# Shaping a nanobody against a RelE/StbE family toxin

The target is a type II toxin-antitoxin mRNA interferase of the RelE/StbE family, from Spirochaetota.

Target sequence: MTVKKYKINIYPSAEKDLLEIKEYFVNKLKTSPNNLFQKFYDSLDLLEFNPTIHSLVKDTYLNQLGYRMYPIDNFLVFYVIVNDEIQIHRFLYGKRDYLLIL

Starting nanobody: QVQLQESGGGLVQAGGSLRLSCTTSGLTSSYYTLSWFRQAPGEEREFVGAIDWLTGTTDYADSVKGRFTISRDNAKNTFYLQMNSLKTEDTAVYYCAATTKYLPSSVSEMDYWGQGTQVTVSS

Computed backbone of the complex, before any changes:
Amino acid sequence: MTVKKYKINIYPSAEKDLLEIKEYFVNKLKTSPNNLFQKFYDSLDLLEFNPTIHSLVKDTYLNQLGYRMYPIDNFLVFYVIVNDEIQIHRFLYGKRDYLLIL
Amino acid sequence: QVQLQESGGGLVQAGGSLRLSCTTSGLTSSYYTLSWFRQAPGEEREFVGAIDWLTGTTDYADSVKGRFTISRDNAKNTFYLQMNSLKTEDTAVYYCAATTKYLPSSVSEMDYWGQGTQVTVSS
Repeated sequence: MTVKKYKINIYPSAEKDLLEIKEYFVNKLKTSPNNLFQKFYDSLDLLEFNPTIHSLVKDTYLNQLGYRMYPIDNFLVFYVIVNDEIQIHRFLYGKRDYLLIL
Repeated sequence: QVQLQESGGGLVQAGGSLRLSCTTSGLTSSYYTLSWFRQAPGEEREFVGAIDWLTGTTDYADSVKGRFTISRDNAKNTFYLQMNSLKTEDTAVYYCAATTKYLPSSVSEMDYWGQGTQVTVSS
């Protein structure tokens, strides 16, 4: 039985989020973001074969849009599944109000 | 499928500079690590440096820090190894490689390899 592999698409909004996080770690905290980014890449490997492993967001509006989310350290990853593609939309500090940002 | 092709190798005098290129095709995502490895005769293939394509973050082996720089040109699907202050110890076949793992430095973690380009540094 062949396990289906979904394509990962990092949206420009998520790419921008990652670059801002990198700048914050390097320039403000004077520490490396590499452990965080390692965990993120590991999570993408899991998603490729298990796209629905994380729950839909409970907010009614985001739920109807198909948003799913999961934590990495103090951050939240937001994604949707469209036509065998996993779209990574945001990578946000977990204490932000993502209802206002999404 | 994924293909990696190195170019730019050659003969150069110690203290000189050389720039290697790796052209990529068939990479379908933006979260690859692209790496340079090298292998001298009779030696194991060793890590030189890497760039994370998504964030532009680089890592280098201690033996090349400050002398070698990796850069990318997304429009050309190409990444480069700029080698300055070359030493005879830098003589090797240089390989580009790719993986979806974040900035790994081991041969076993690479998913794809190029065929290599020879760099010879004369004294």

Numbering runs sequentially along each chain, with no antibody scheme. All structures and binding outcomes here come from computation, and none is measured.

The target site combines a strand (K7 to I10) with helical surfaces spanning E15 to K22 and N34 to E48. At the start, the nanobody's Y31, in CDR1, lies against target I8, Y41 and L44 and hydrogen-bonds to E48. In CDR2, D52 hydrogen-bonds to target Y41, L54 meets I10, E15 and L18, and T55 touches F37 and makes a backbone hydrogen bond with K22. In CDR3, Y102 rests along target N34, F37, Q38 and Y41, hydrogen-bonding to N34.

Each design swaps nanobody residues in the reference, the best design so far, and is compared with it.

## 1. K101M

K101M, in CDR3, is predicted to diminish binding. The lysine only grazes target Y41, yet with methionine the model cannot place the nanobody reliably. That faint contact explains little, though the lost charge may matter near the target's acidic residues. The starting nanobody remains the reference.

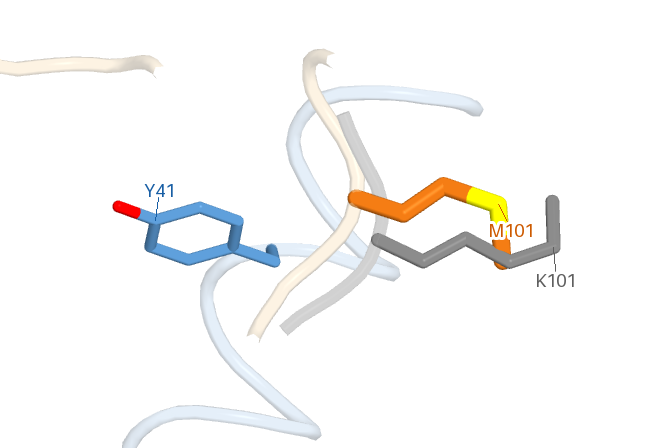
K101M beside target Y41, with the old side chain gray, the new one orange and target residues blue. These views use one predicted model apiece and draw its polar contacts as dashes; the text counts only contacts that most of the models share.

## 2. Y31V

With Y31V, predicted binding is much weaker. Tyrosine spans target I8, Y41 and L44 and offers its hydroxyl to E48. Valine is probably too short for the first job and cannot do the second, and no dependable pose emerges.

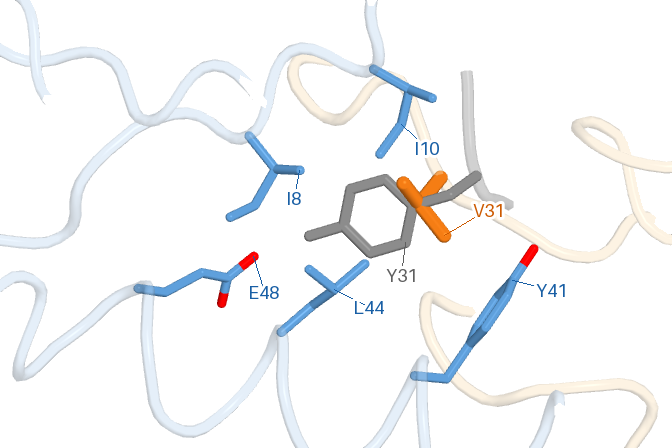
Y31V with target I8, I10, Y41, L44 and E48.

## 3. D52Y

D52Y makes a far poorer predicted binder. Aspartate accepts a hydrogen bond from target Y41, while the variant has no well-defined placement. A bulky ring likely fits badly where a short carboxylate sits.

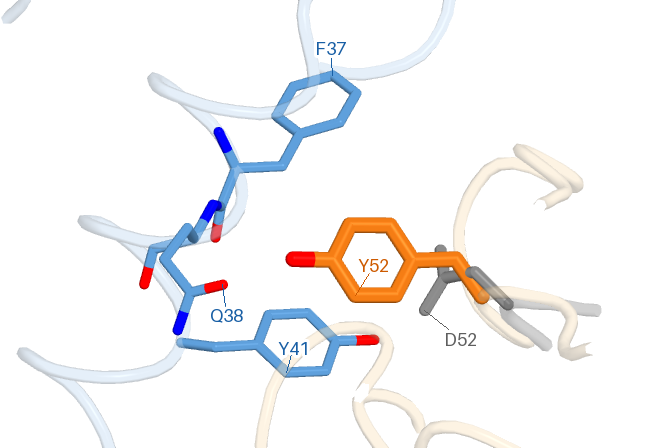
D52Y near target F37, Q38 and Y41.

## 4. Y102N

Y102N ranks far lower. The tyrosine covers target N34, F37, Q38 and Y41, and without it the complex becomes uncertain. Asparagine can still form hydrogen bonds, which suggests that the ring's broad surface is what counts.

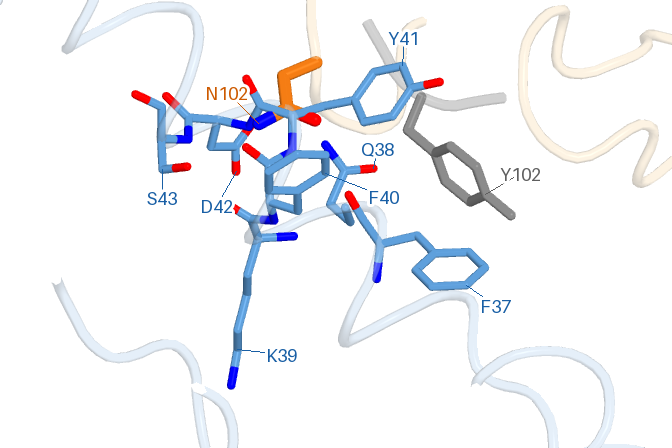
Y102N, overlaid on the earlier pose, with target residues F37 through S43.

## 5. Y31P

Predicted binding is weaker with Y31P, and the pose is unresolved. Like valine, proline lacks the ring that meets target I8, Y41 and L44 and the hydroxyl that reaches E48. It may also constrain CDR1. None of the swaps so far is kept.

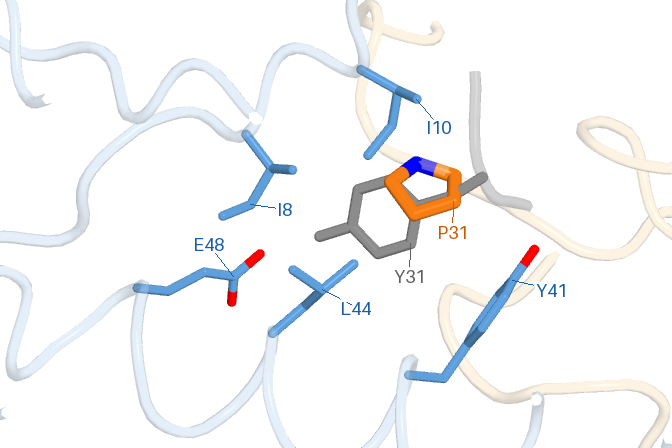
Y31P with target I8, I10, Y41, L44 and E48.

## 6. T100R and E109A

Together, the CDR3 swaps T100R and E109A are predicted to boost binding. Threonine only brushes target Y41, whereas arginine forms salt bridges with D45 and E48, despite the like charge of target K5 nearby. Position 109 has no consistent target contact before or after.

Elsewhere, the nanobody's Y31 gains a hydrogen bond to target D45, and its D52 and L54 settle against Y41. The hydrogen bonds from T55 to target K22 and Y102 to target N34 disappear. The salt bridges are a plausible cause of the gain, but the swaps arrive together and neither can take sole credit. Both enter the reference.

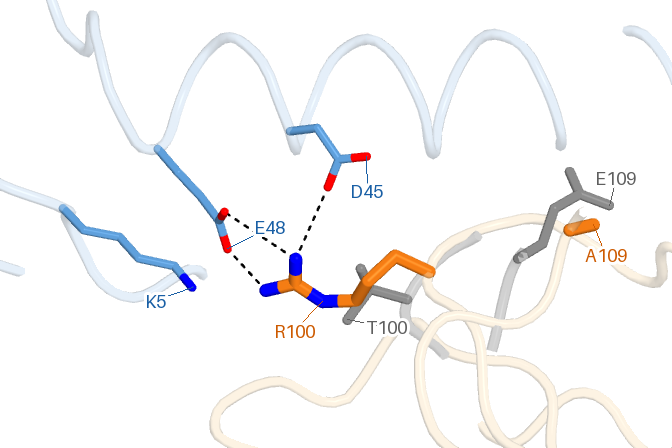
The T100R and E109A design, with target K5, D45 and E48.

## 7. L54I

L54I, in CDR2, gives a better predicted binder. Isoleucine keeps leucine's contacts with target E15, L18 and Y41 but leaves I10. The nanobody's S30 gains a hydrogen bond to target E15, and T55 recovers its backbone bond with K22. Branching closer to the backbone may seat the loops more comfortably. This becomes the reference.

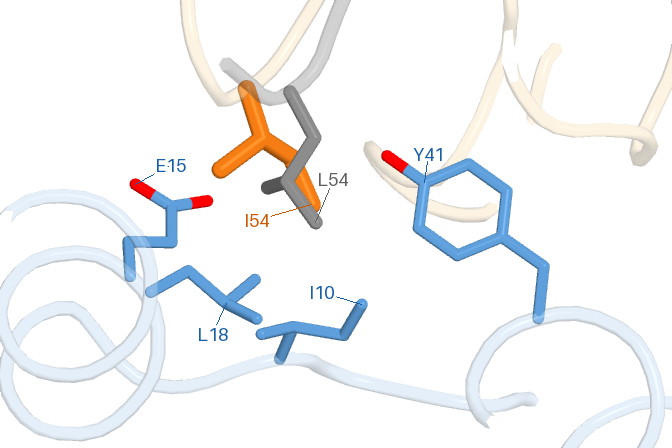
L54I among target I10, E15, L18 and Y41.

## 8. D52S

D52S is predicted to diminish binding sharply. Aspartate both touches and hydrogen-bonds to target Y41, which serine scarcely reaches. The nanobody's Y31 gains a backbone hydrogen bond with Y41, but I54 loses target E15, and a salt bridge the reference makes between K101 and target D42 breaks. Being small and polar seems insufficient here, so D52 stays.

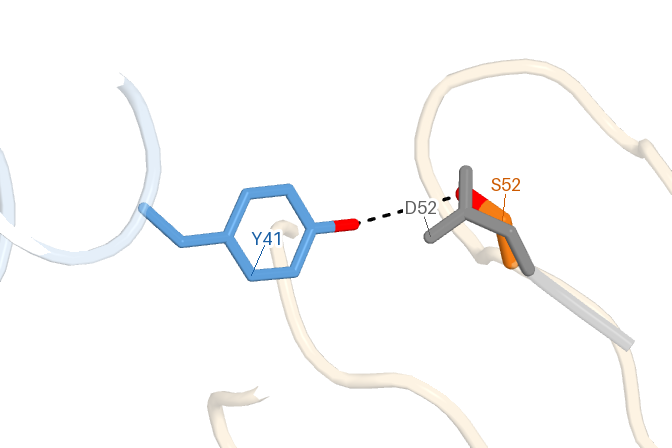
D52S beside target Y41.

## 9. Y102W

Y102W ranks lower. Tryptophan covers the same target residues, N34, F37, Q38 and Y41, but the reference's backbone hydrogen bond with Q38 is gone. So are the links from Y31 to target D45 and from K101 to target D42. The larger ring may nudge the nanobody out of position, and tyrosine is retained.

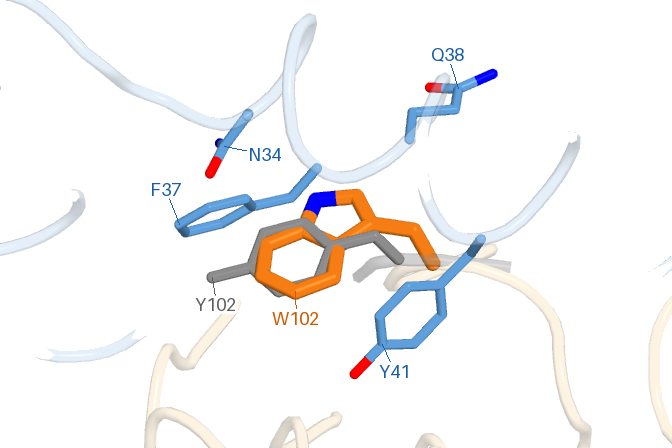
Y102W against target N34, F37, Q38 and Y41.

## 10. Y31L

Y31L is a much poorer predicted binder. In the reference, tyrosine nestles among target I8, I10, Y41 and L44 and hydrogen-bonds to D45 and E48. Leucine holds no lasting contact.

The nanobody's Y32 moves onto target I10 and Y41, and T55 leans on K22, while S30, K101 and Y102 lose their polar links to target E15, D42 and Q38. Hydrophobicity alone apparently cannot hold position 31 in place.

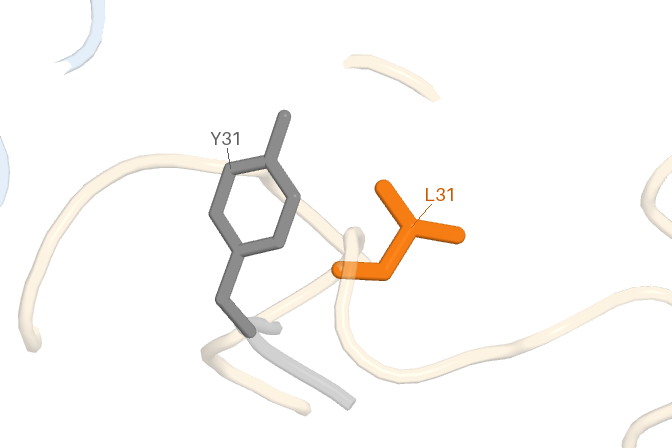
Y31L, with the old binder overlaid on the new pose and no target residue close enough to draw.

## 11. I54L and Y102L

Combining I54L with Y102L leaves predicted binding far weaker, with no trustworthy pose. The first swap reverses design 7 at target E15, L18 and Y41. The second removes the ring lying along N34, F37, Q38 and Y41. Earlier designs suggest both could hurt, but their shares cannot be separated.

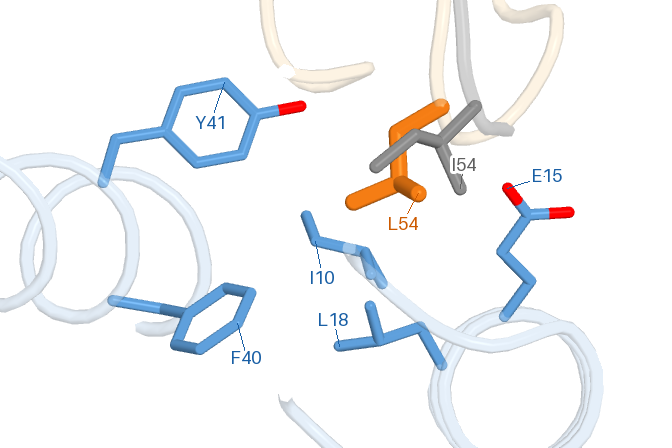
I54L with target I10, E15, L18, F40 and Y41.

## 12. T28I and D52G

T28I with D52G ranks far lower, and the model finds no convincing arrangement. T28, in CDR1, only skims target K7 and I8, while D52 is bonded to target Y41. Losing that carboxylate is the likelier cause, given designs 3 and 8, though T28I is never tried alone.

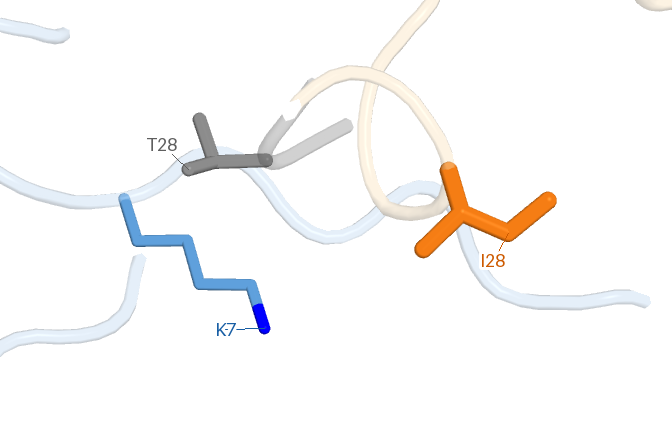
T28I, overlaid on the earlier pose, near target K7.

## 13. G56L

G56L leaves predicted binding about the same. Glycine and leucine both make only glancing contact with target K22, so this CDR2 position seems to have room for a side chain but little to offer it. The reference keeps glycine.

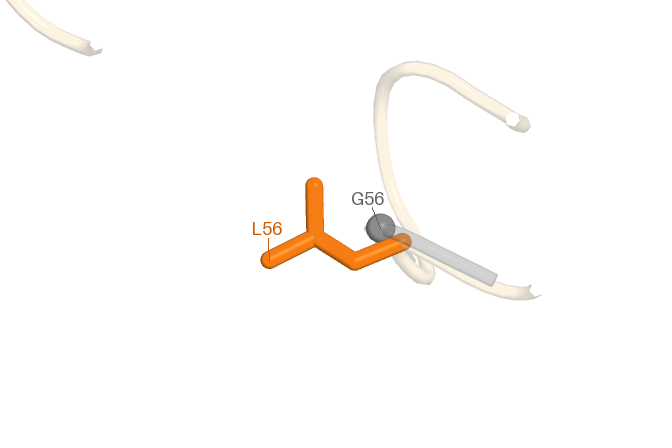
G56L, with no target residue close enough to draw.

## 14. R100I

Predicted binding is much weaker with R100I. In the reference, arginine pairs with target E48 while sitting near K5. Isoleucine removes both the attraction and the possible repulsion, and the pose becomes unreliable. This supports a real contribution from arginine in design 6, although it leaves the role of E109A open.

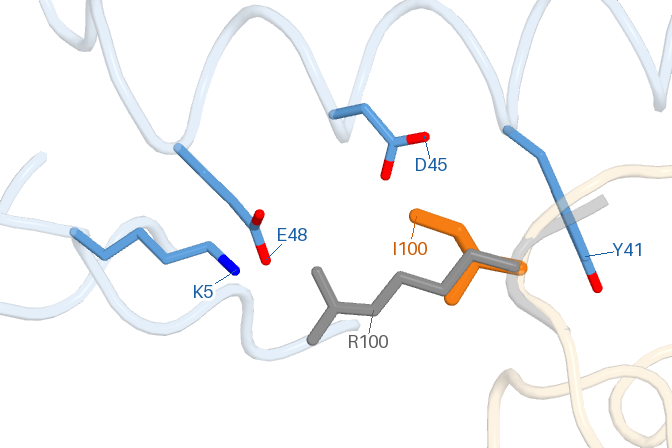
R100I, overlaid on the earlier pose, with target K5, Y41, D45 and E48.

## 15. I54R

I54R is predicted to diminish binding greatly. Isoleucine fits against target E15, L18 and Y41, while the arginine variant cannot be placed with confidence. Although E15 offers an opposite charge, this largely hydrophobic patch probably suits a long, charged side chain poorly.

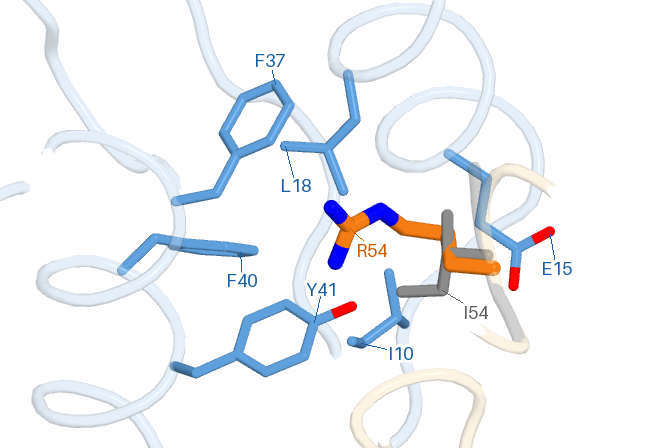
I54R, overlaid on the earlier pose, with target I10, E15, L18, F37, F40 and Y41.

## 16. S30L and Y31F

S30L and Y31F together make a far poorer predicted binder. Serine's hydrogen bond to target E15 goes, along with all of tyrosine's contacts, and neither replacement stays on the target. The nanobody's Y32 takes over target I10, Y41 and L44, while K101 and Y102 lose their polar links to D42 and Q38.

The shift resembles design 10 and hints that Y31 needs its hydroxyl as well as its ring. With S30 also changed, that remains an inference.

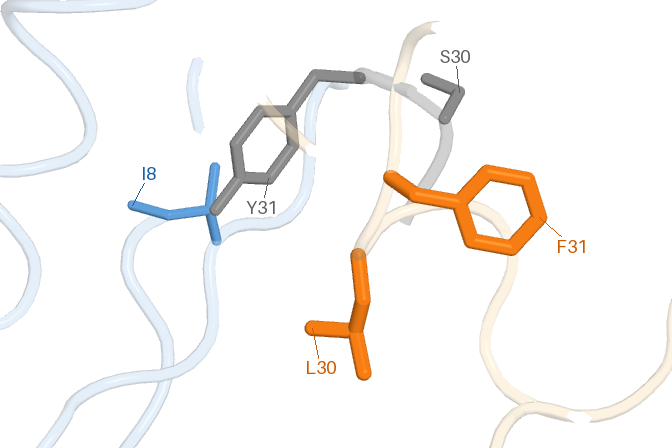
Y31F and S30L, with the old binder overlaid on the new pose, near target I8.

## 17. S30G and I54L

The pair S30G and I54L ranks far lower. Glycine cannot make serine's side-chain bond to target E15, and leucine trades target Y41 for I10 while keeping E15 and L18. The links from Y31 to target D45 and K101 to target D42 also vanish. Design 7 already favors isoleucine, so the cost of S30G itself is unclear. Neither swap is kept.

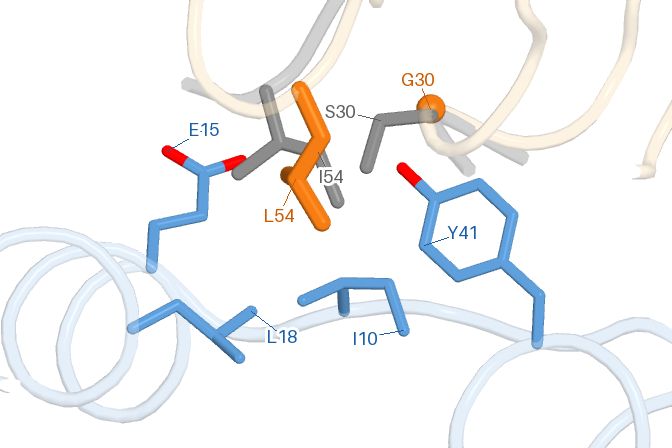
I54L and S30G, with target I10, E15, L18 and Y41.

## 18. W53R

W53R, in CDR2, is predicted to boost binding. Tryptophan has no stable target contact, whereas arginine forms a salt bridge with E15. The nanobody's S30 gives up E15 and hydrogen-bonds to the backbone of target I8 and I10 instead. Arginine here can apparently reach the acid while I54 keeps the hydrophobic patch covered. The swap is carried forward.

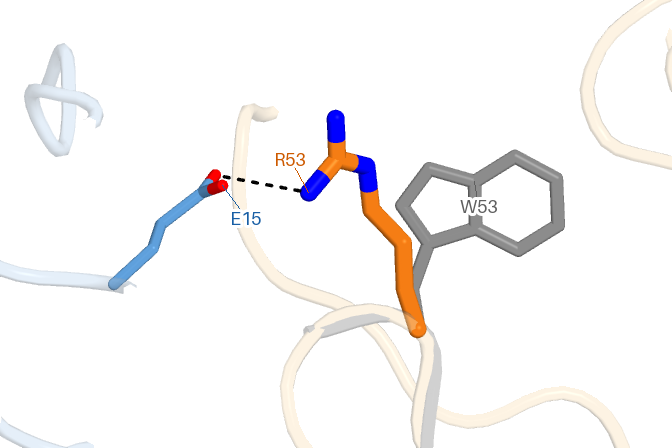
W53R beside target E15.

## What this target wants

The best design overall is design 18, which carries W53R, L54I, T100R and E109A. It is a far better predicted binder than the starting nanobody, with a confidently modelled interface.

Final nanobody: QVQLQESGGGLVQAGGSLRLSCTTSGLTSSYYTLSWFRQAPGEEREFVGAIDRITGTTDYADSVKGRFTISRDNAKNTFYLQMNSLKTEDTAVYYCAATRKYLPSSVSAMDYWGQGTQVTVSS

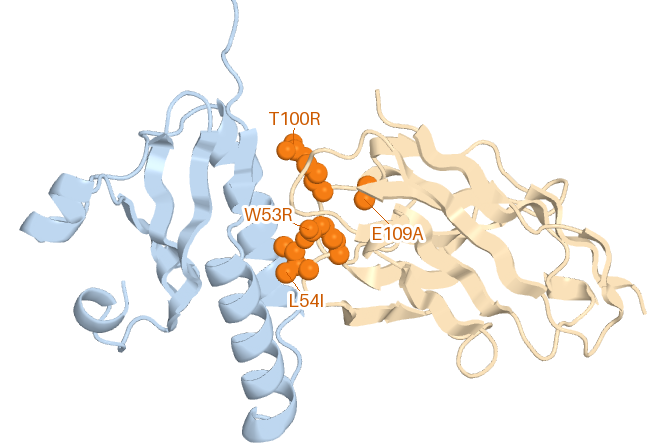
The final complex, with the target pale blue, the nanobody pale orange and side chains that differ from the start as orange spheres.

The predictions favor a core built around target Y41. Tyrosine at nanobody position 31 covers it along with I8, I10 and L44, and hydrogen-bonds to D45. Aspartate at 52 hydrogen-bonds to Y41, and tyrosine at 102 lies along N34, F37, Q38 and Y41. Next door, position 54 does best with isoleucine, which ends up against target I10, E15 and L18.

Around that core, the predictions favor positive charges facing the target's acids: R53 with E15, R100 with D45 and E48, and K101 with D42. Small hydroxyl-bearing residues complete the modelled rim, with S30 bonded to the target's strand backbone and T55 and T57 to K22, though none of these is tested alone.

The predictions argue against replacing Y31, D52 or Y102, even with chemically related residues, against putting arginine in the hydrophobic spot at 54, and against trading the charges at 100 or 101 for nonpolar side chains.